Scientist: A phenylalanine in the target's long tail lies against several binder side chains at once. The target is a DUF3168 domain-containing protein from Oscillospiraceae, with this sequence: MTDPLTGLRAEMAAYLRESPLFEGIAVREEFPGGYKGVPTRQACVTVGISGVERAAAPGGRVKLTLRFDILCPPGGNPGCHSLFDRLCGALFFQKNAFGAVEIHCGDAAFDRETGCLVLTAEAVLAGLLLPNEDAEGEGFTDIIIKAKEV

The starting design is a 92-residue minibinder: MSAEEMAKLIKSFIEDYLSKYGFEVSSELYYDEEEEEDILEIIVVYEETGKKTTMNFNLTKLSGSLNLMSNLNLAKIVDAVAEELEVEVRPR

Structure prediction before any mutation:
Amino acid sequence: MTDPLTGLRAEMAAYLRESPLFEGIAVREEFPGGYKGVPTRQACVTVGISGVERAAAPGGRVKLTLRFDILCPPGGNPGCHSLFDRLCGALFFQKNAFGAVEIHCGDAAFDRETGCLVLTAEAVLAGLLLPNEDAEGEGFTDIIIKAKEV
Amino acid sequence: MSAEEMAKLIKSFIEDYLSKYGFEVSSELYYDEEEEEDILEIIVVYEETGKKTTMNFNLTKLSGSLNLMSNLNLAKIVDAVAEELEVEVRPR
Repeated sequence: MTDPLTGLRAEMAAYLRESPLFEGIAVREEFPGGYKGVPTRQACVTVGISGVERAAAPGGRVKLTLRFDILCPPGGNPGCHSLFDRLCGALFFQKNAFGAVEIHCGDAAFDRETGCLVLTAEAVLAGLLLPNEDAEGEGFTDIIIKAKEV
Repeated sequence: MSAEEMAKLIKSFIEDYLSKYGFEVSSELYYDEEEEEDILEIIVVYEETGKKTTMNFNLTKLSGSLNLMSNLNLAKIVDAVAEELEVEVRPR
């Protein structure tokens, strides 16, 4: 993978799309705030990367911040905070959920362009970001795991 | 960055996460002379049963201007290792 942050965004979006908690919920990959100007008639969540920060521990360690813009039509089901609850469930309590370290959200606000209440949430993941290598390598997504007899 | 330095960082990152699930992590870095490639073998042992599996990283082919491994990847690794070793695991 030549674009690791775009790859992380894609992986998170796929993870949510496969979650039972997100049945009937559209999941889209967008840069932060990219929902603007897109008509939205059902509840949806957009996934983007909003930050990469150096961690204090061994070289290469980073704090990755994912941004989720939760859009819910007024009077619809689920509402913004209900969908935020589902996001927390997916990120903390499903199988594979142990990747996130924290999530938080701000206040919901009405957006006239989409006609939705919008709640922005941010989740934090730990990461290892390594420099260099040529552009044609394979990255960490091609891990092969084999059981061996002891 | 040398293969040895990269191997240490990768092993440490994986070990810190996996140890929470009762896994012991070790590694071996070797050079494949035929392919002229540095290979990092990560060896994962479930402490309660002694069952083990391995993961290999081709450090010569780790690509791009940046390479990223995140906790989402590590969570998937835990699931895959647990499934391969037929164990149920929980954090802490």

Colleague: That is target Phe140. The binder also pairs its backbone with target Leu128 and Leu130, and its second helix reaches target Glu11. All structures and binding effects here are computed, and none is measured.

Scientist: The starting design is our reference until something outranks it. Is p.Met6Lys/p.Leu66Tyr neutral for binding?

Colleague: No, it is predicted to be beneficial, and both mutations enter the reference. In the binder's first helix, Met6 rests on target Leu130, whereas Lys6 hydrogen-bonds to the backbone of target Pro131. Loop residue Tyr66 covers target Pro4 and Leu129, as the leucine does. The new bond or the broader ring could help, but this trial cannot separate them.

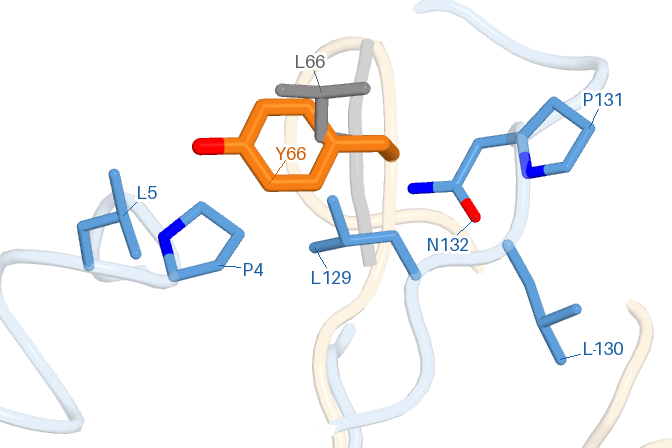
The p.Leu66Tyr mutation near target Pro4 and Leu129, with the old side chain gray, the new one orange and target residues blue. Dashes in these pictures mark polar contacts in a single prediction; the description keeps to bonds found in a majority of the models.

Scientist: In brief, what is the expected effect of p.Leu72Arg?

Colleague: It is expected to enhance binding, and it joins the reference. Leu72, in the binder's second helix, touches target Glu11, Met12 and Tyr15 but offers the glutamate no countercharge. Arg72 forms a salt bridge with it, lies against target Leu8 and Phe98, and hydrogen-bonds to the target backbone at Ala97 and Phe98. Binder Lys76 also gains a bridge to that glutamate. A long side chain with a positive tip seems to suit this partly oily, partly acidic patch.

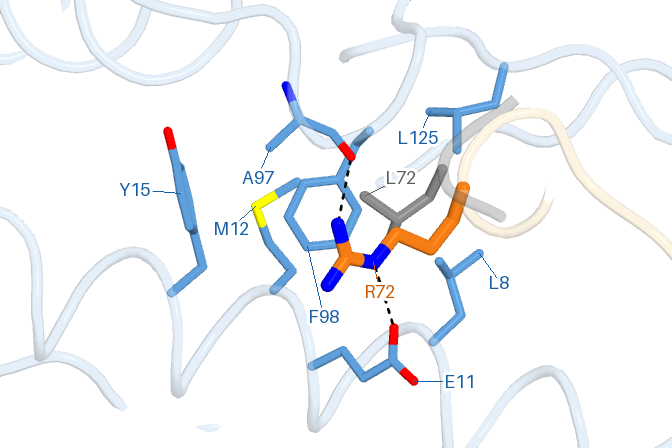
The p.Leu72Arg mutation with target Leu8, Glu11, Ala97 and Phe98.

Scientist: Should p.Asn71Pro count as a downgrade, an upgrade or a lateral move?

Colleague: A large predicted downgrade. Asn71, at the start of the binder's second helix, hydrogen-bonds to the backbones of target Gly99 and Ala126. Proline still touches both but makes neither bond, probably because it lacks both a backbone NH and a polar side chain.

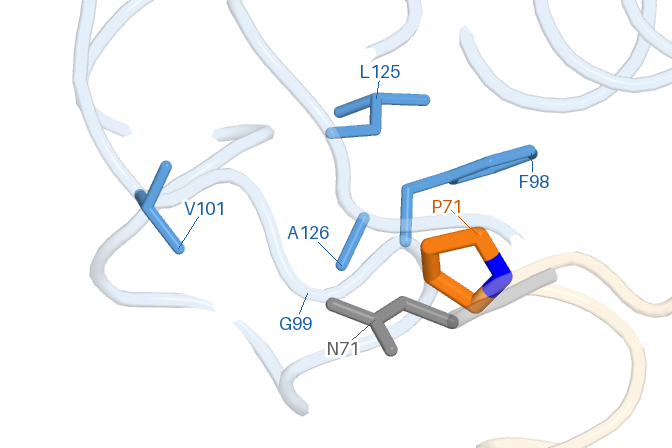
The p.Asn71Pro mutation beside target Gly99 and Ala126.

Scientist: Rate p.Leu62His/p.Asn67Ile: helps, hurts or neutral?

Colleague: Neutral in the prediction, so the reference stands. In the binder's loop, His62 gives up leucine's contact with target Phe140 and gains a backbone bond to target Gly137. On the binder's fourth strand, Ile67 keeps the backbone pairing with target Leu130 and adds packing against it. Gains and losses may cancel.

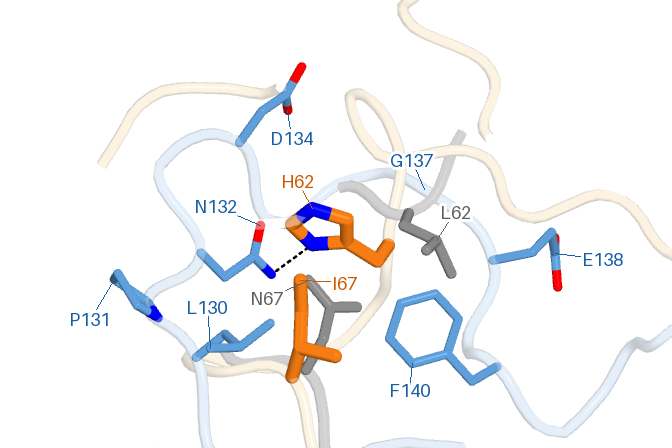
The p.Leu62His/p.Asn67Ile mutations with target Leu130, Gly137 and Phe140.

Scientist: What is the expected binding outcome of p.Thr53Ile/p.Asn71Phe?

Colleague: Greatly diminished binding is predicted. In the reference, Thr53 on the binder's third strand touches target Ile145, and binder Asn71 bonds to the target backbone. The variant cannot be placed reliably, so its contacts are unknown. A bulky ring may fit poorly at 71, but that is conjecture.

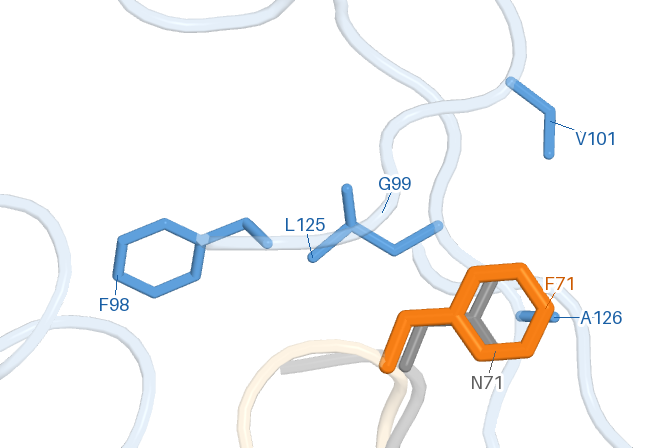
The p.Asn71Phe mutation with target Gly99, Leu125 and Ala126.

Scientist: Is p.Ile10Trp/p.Arg72Tyr a neutral change?

Colleague: No, it is modelled as detrimental. Trp10, in the binder's first helix, keeps isoleucine's contact with target Leu130 and adds Leu128. Binder Tyr72 touches target Glu11, Tyr15 and Phe98 but cannot replace arginine's salt bridge. The whole binder also shifts, and either mutation could be responsible.

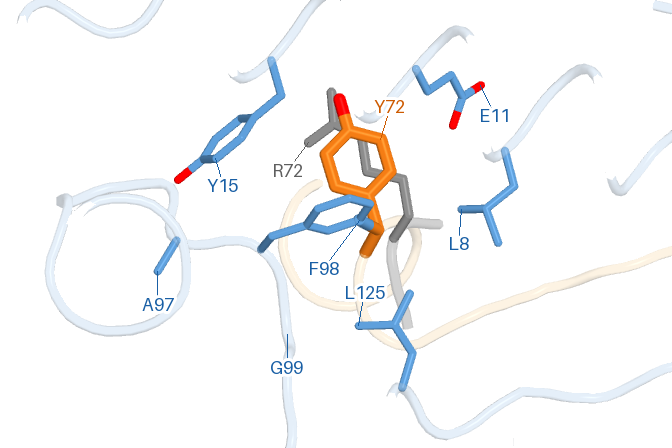
The p.Arg72Tyr mutation near target Glu11, Tyr15 and Phe98.

Scientist: What is the short answer on p.Phe57Val/p.Asn71Thr?

Colleague: It is expected to enhance binding, and both mutations are carried forward. On the binder's third strand, Val57 keeps phenylalanine's contact with target Ile143 but no longer reaches Phe140. Binder Thr71 preserves asparagine's bonds to target Gly99 and Ala126 and adds a side-chain bond to the Ala126 backbone. A compact hydroxyl plausibly suits that spot, though neither mutation is tested alone.

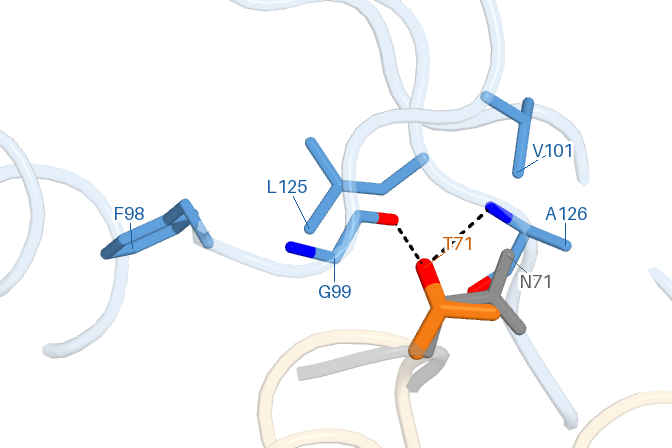
The p.Asn71Thr mutation beside target Gly99 and Ala126.

Scientist: Where does p.Tyr17Gln/p.Thr53Ile stand against the reference?

Colleague: It is a predicted downgrade. Tyr17, in the binder's first helix, only grazes target Gly99, and Gln17 just brushes target Ala126. Binder Ile53 keeps target Ile145 and adds Ala147. These local changes explain little, although binder Ile10 loses its contact with target Phe140 elsewhere.

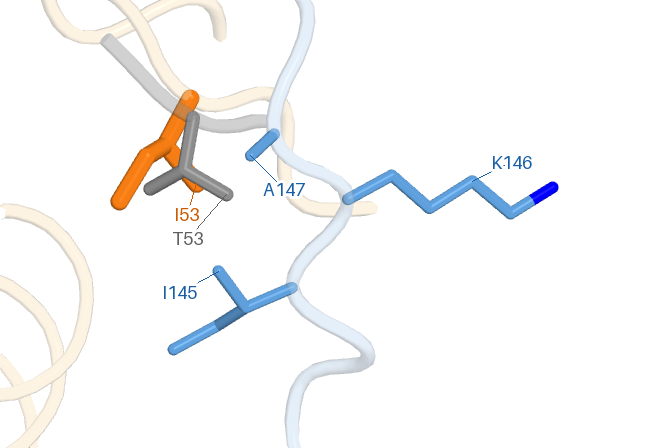
The p.Thr53Ile mutation with target Ile145, Lys146 and Ala147.

Scientist: Does p.Leu9Trp help, hurt or make no difference?

Colleague: It makes essentially no predicted difference, so Leu9 stays. From the binder's first helix, leucine touches target Gly59 and Leu130, and tryptophan extends this to Gly60 and Leu128. Covering more surface does not necessarily improve a design.

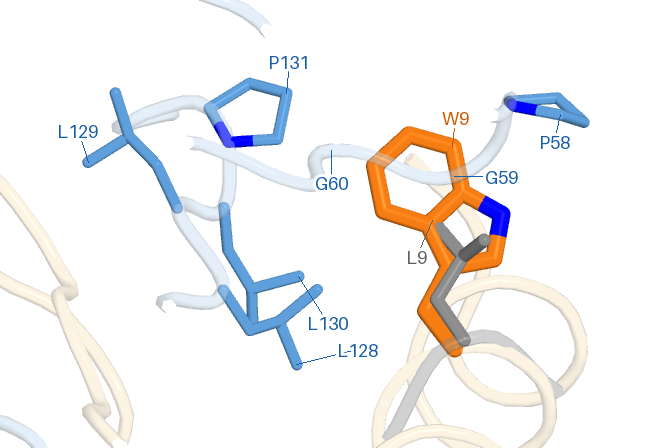
The p.Leu9Trp mutation near target Gly59, Gly60, Leu128 and Leu130.

Scientist: What outcome is expected for p.Met69Leu/p.Arg72Glu?

Colleague: Much weaker binding is expected. Leu69, on the binder's fourth strand, retains methionine's backbone pairing with target Leu128 and its contact with Phe140. Binder Glu72, however, puts a negative charge beside target Glu11 in place of a salt bridge, and binder Thr71 loses its side-chain bonds to target Gly99 and Ala126. Repulsion is a likely contributor, though it is not isolated here.

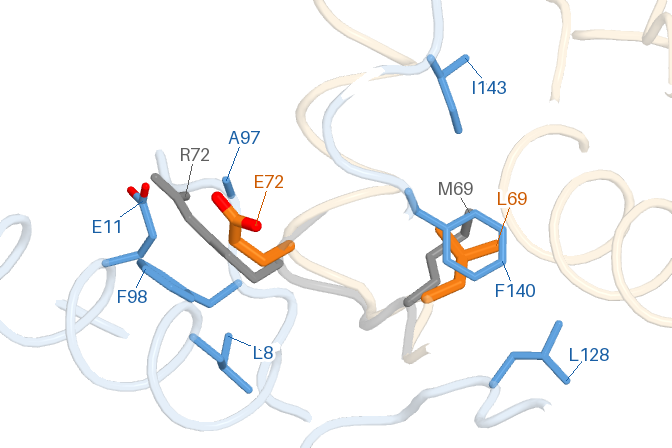
The p.Met69Leu/p.Arg72Glu mutations with target Glu11, Phe98, Leu128 and Phe140.

Scientist: Is p.Asp16Glu/p.Arg72Met neutral as far as binding goes?

Colleague: No, it is predicted to be detrimental. Either acid at position 16, in the binder's first helix, forms a salt bridge with target Arg61. Binder Met72 fits against target Leu8, Glu11, Met12 and Phe98 but has no charge, which suggests that packing alone does not replace arginine.

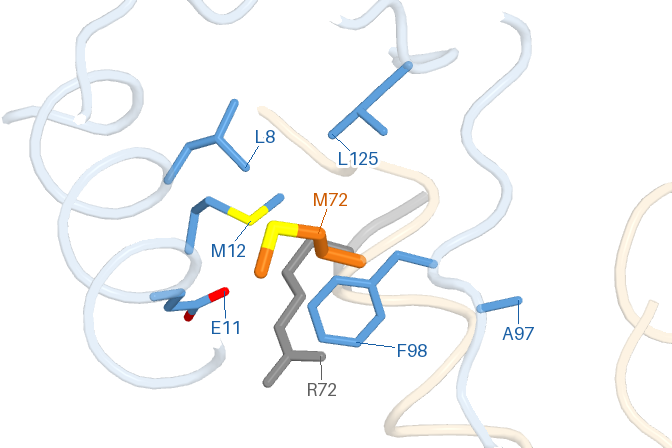
The p.Arg72Met mutation among target Leu8, Glu11, Met12 and Phe98.

Scientist: Briefly, what should p.Lys76Glu do?

Colleague: It is expected to diminish binding. Lys76, a helical turn beyond binder Arg72, forms a salt bridge with target Glu11. Glu76 loses that and hardly reaches target Asn96. As a lone mutation, it gives cleaner evidence that this patch prefers positive charge.

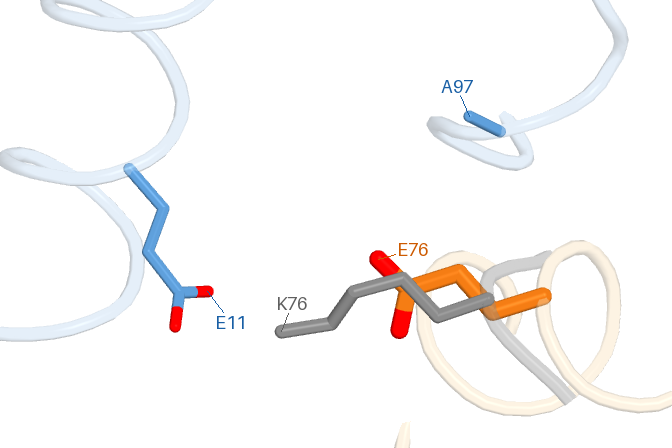
The p.Lys76Glu mutation with target Glu11 and Ala97.

Scientist: Is p.Ile10Lys/p.Glu83Arg a step down, up or sideways?

Colleague: A step down, as computed. Binder Ile10 lies against target Leu130 and Phe140, while Lys10 keeps Leu130 and trades Phe140 for Leu128. Position 83, in the binder's second helix, has no lasting target contact either way. Placing a charge among oily residues may be the cost, though Arg83 could act indirectly.

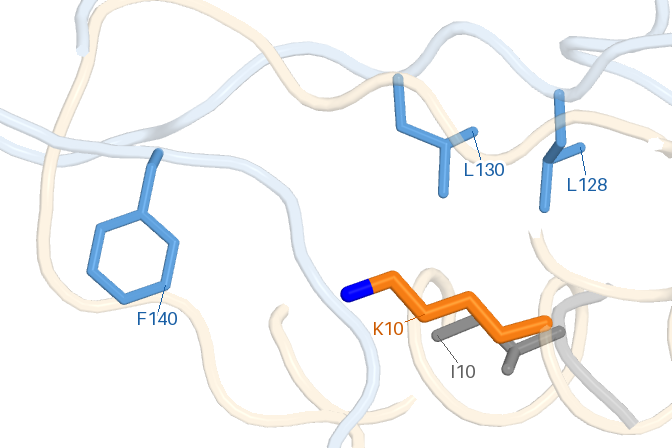
The p.Ile10Lys mutation near target Leu128, Leu130 and Phe140.

Scientist: How does p.Leu68Lys/p.Arg72Val rate?

Colleague: It hurts predicted binding badly. In the reference, Leu68 on the binder's fourth strand nestles among target Pro4, Leu64 and Leu129. The variant has no dependable modelled arrangement. It puts a charge at that hydrophobic position and removes the one facing target Glu11, and either could matter.

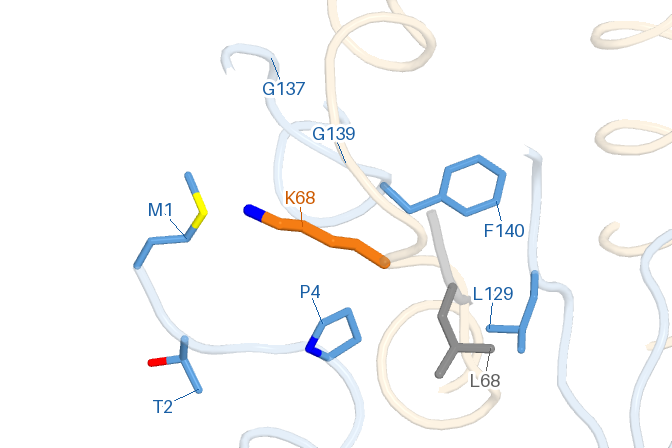
The p.Leu68Lys mutation with target Pro4 and Leu129.

Scientist: What binding outcome should we expect from p.Met55Glu/p.Pro91Asp?

Colleague: Diminished binding, by the prediction. Met55, on the binder's third strand, covers target Ile143 and Ile145. Glu55 holds neither, and neighbouring binder Asn56 loses its backbone pairing with target Ile144. Binder loop position 91 makes no stable contact before or after. The isoleucines probably need a nonpolar partner, although the two mutations are not separated.

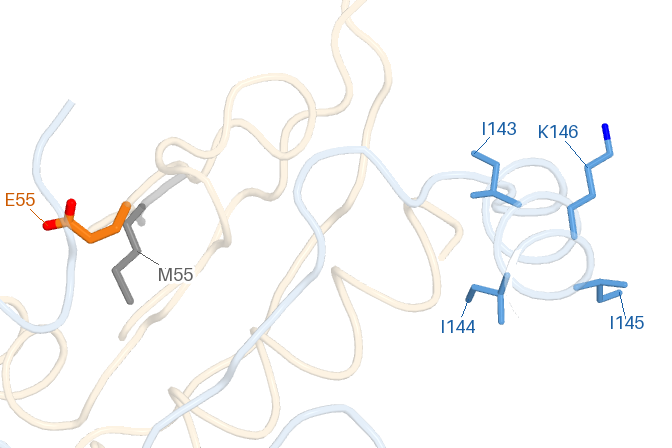
The p.Met55Glu mutation beside target Ile143, Ile144 and Ile145.

Scientist: Is p.Glu41Leu/p.Arg72Gln neutral?

Colleague: No, it is predicted to be strongly detrimental. Position 41, on the binder's second strand, has no persistent target contact with either residue. Binder Gln72 keeps arginine's packing but offers target Glu11 a hydrogen bond instead of a salt bridge. Losing the charge may contribute, but the contacts do not explain so large a drop.

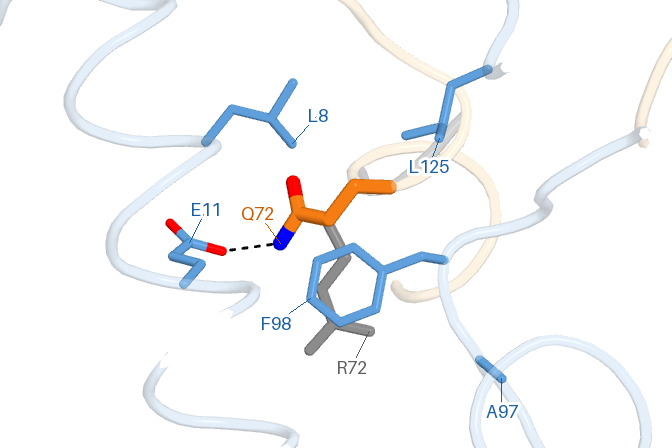
The p.Arg72Gln mutation with target Leu8, Glu11 and Phe98.

Scientist: What is the expected effect of p.Leu9Ile/p.Asp16Asn?

Colleague: It is expected to diminish binding sharply. In the reference, binder Leu9 touches target Gly59 and Leu130, and binder Asp16 pairs with target Arg61. Asparagine lacks that charge, and isoleucine generally suits helices less well than leucine. With no trustworthy placement of the variant, both explanations remain guesses.

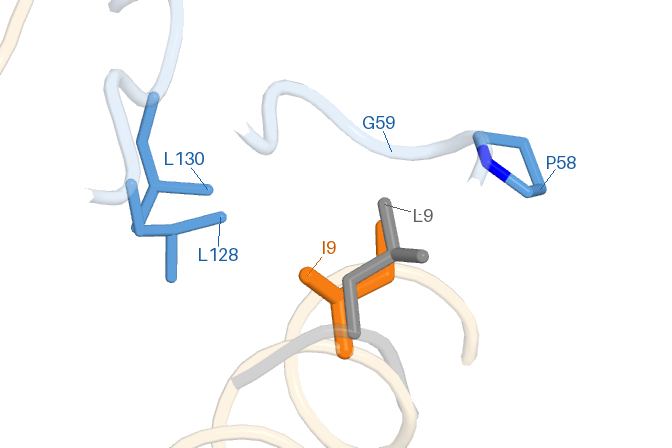
The p.Leu9Ile mutation near target Gly59 and Leu130.

Scientist: Which design is best overall?

Colleague: The one carrying p.Met6Lys/p.Phe57Val/p.Leu66Tyr/p.Asn71Thr/p.Leu72Arg. Its predicted binding is far better than that of the starting design, and its interface is modelled with confidence. Its sequence is: MSAEEKAKLIKSFIEDYLSKYGFEVSSELYYDEEEEEDILEIIVVYEETGKKTTMNVNLTKLSGSYNLMSTRNLAKIVDAVAEELEVEVRPR

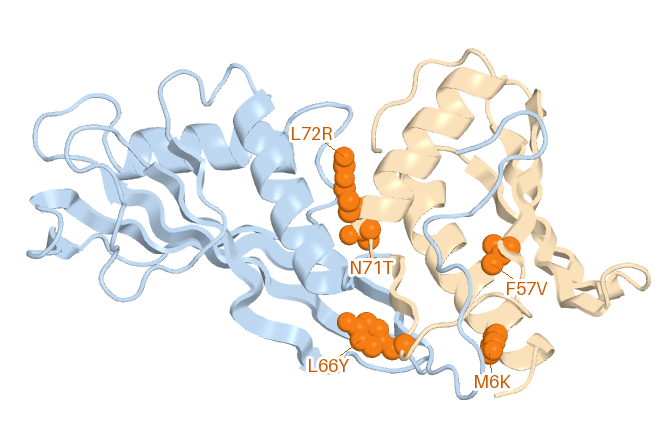
The whole final complex, with the target pale blue, the binder pale orange and side chains that differ from the start as orange spheres.

Scientist: So what does this target want from a binder?

Colleague: The predictions favor positive charge facing target Glu11, supplied by binder Arg72 and Lys76, and single mutations support both. At binder position 71 they favor a small polar residue, threonine or asparagine, that bonds to the backbones of target Gly99 and Ala126. An acid at binder position 16 maintains the bridge to target Arg61.

Much of the rest is backbone pairing flanked by hydrophobic side chains. Binder residues 67 and 69 pair with target Leu130 and Leu128, and binder residues 54 and 56 with target Lys146 and Ile144. Binder Ile10 covers target Leu130 and Phe140, and binder Phe13 rests on target Leu128. Binder Met55 and Val57 meet target Ile143, while binder Tyr66 and Leu68 meet target Pro4 and Leu129.

The predictions argue against proline at binder position 71 and an acid at 76. Less directly, because the mutations come in pairs, they disfavor a bulky ring at 71, losing the positive charge at 72, and adding charge at 10, 55 or 68. Extra bulk at 9 brings no predicted gain.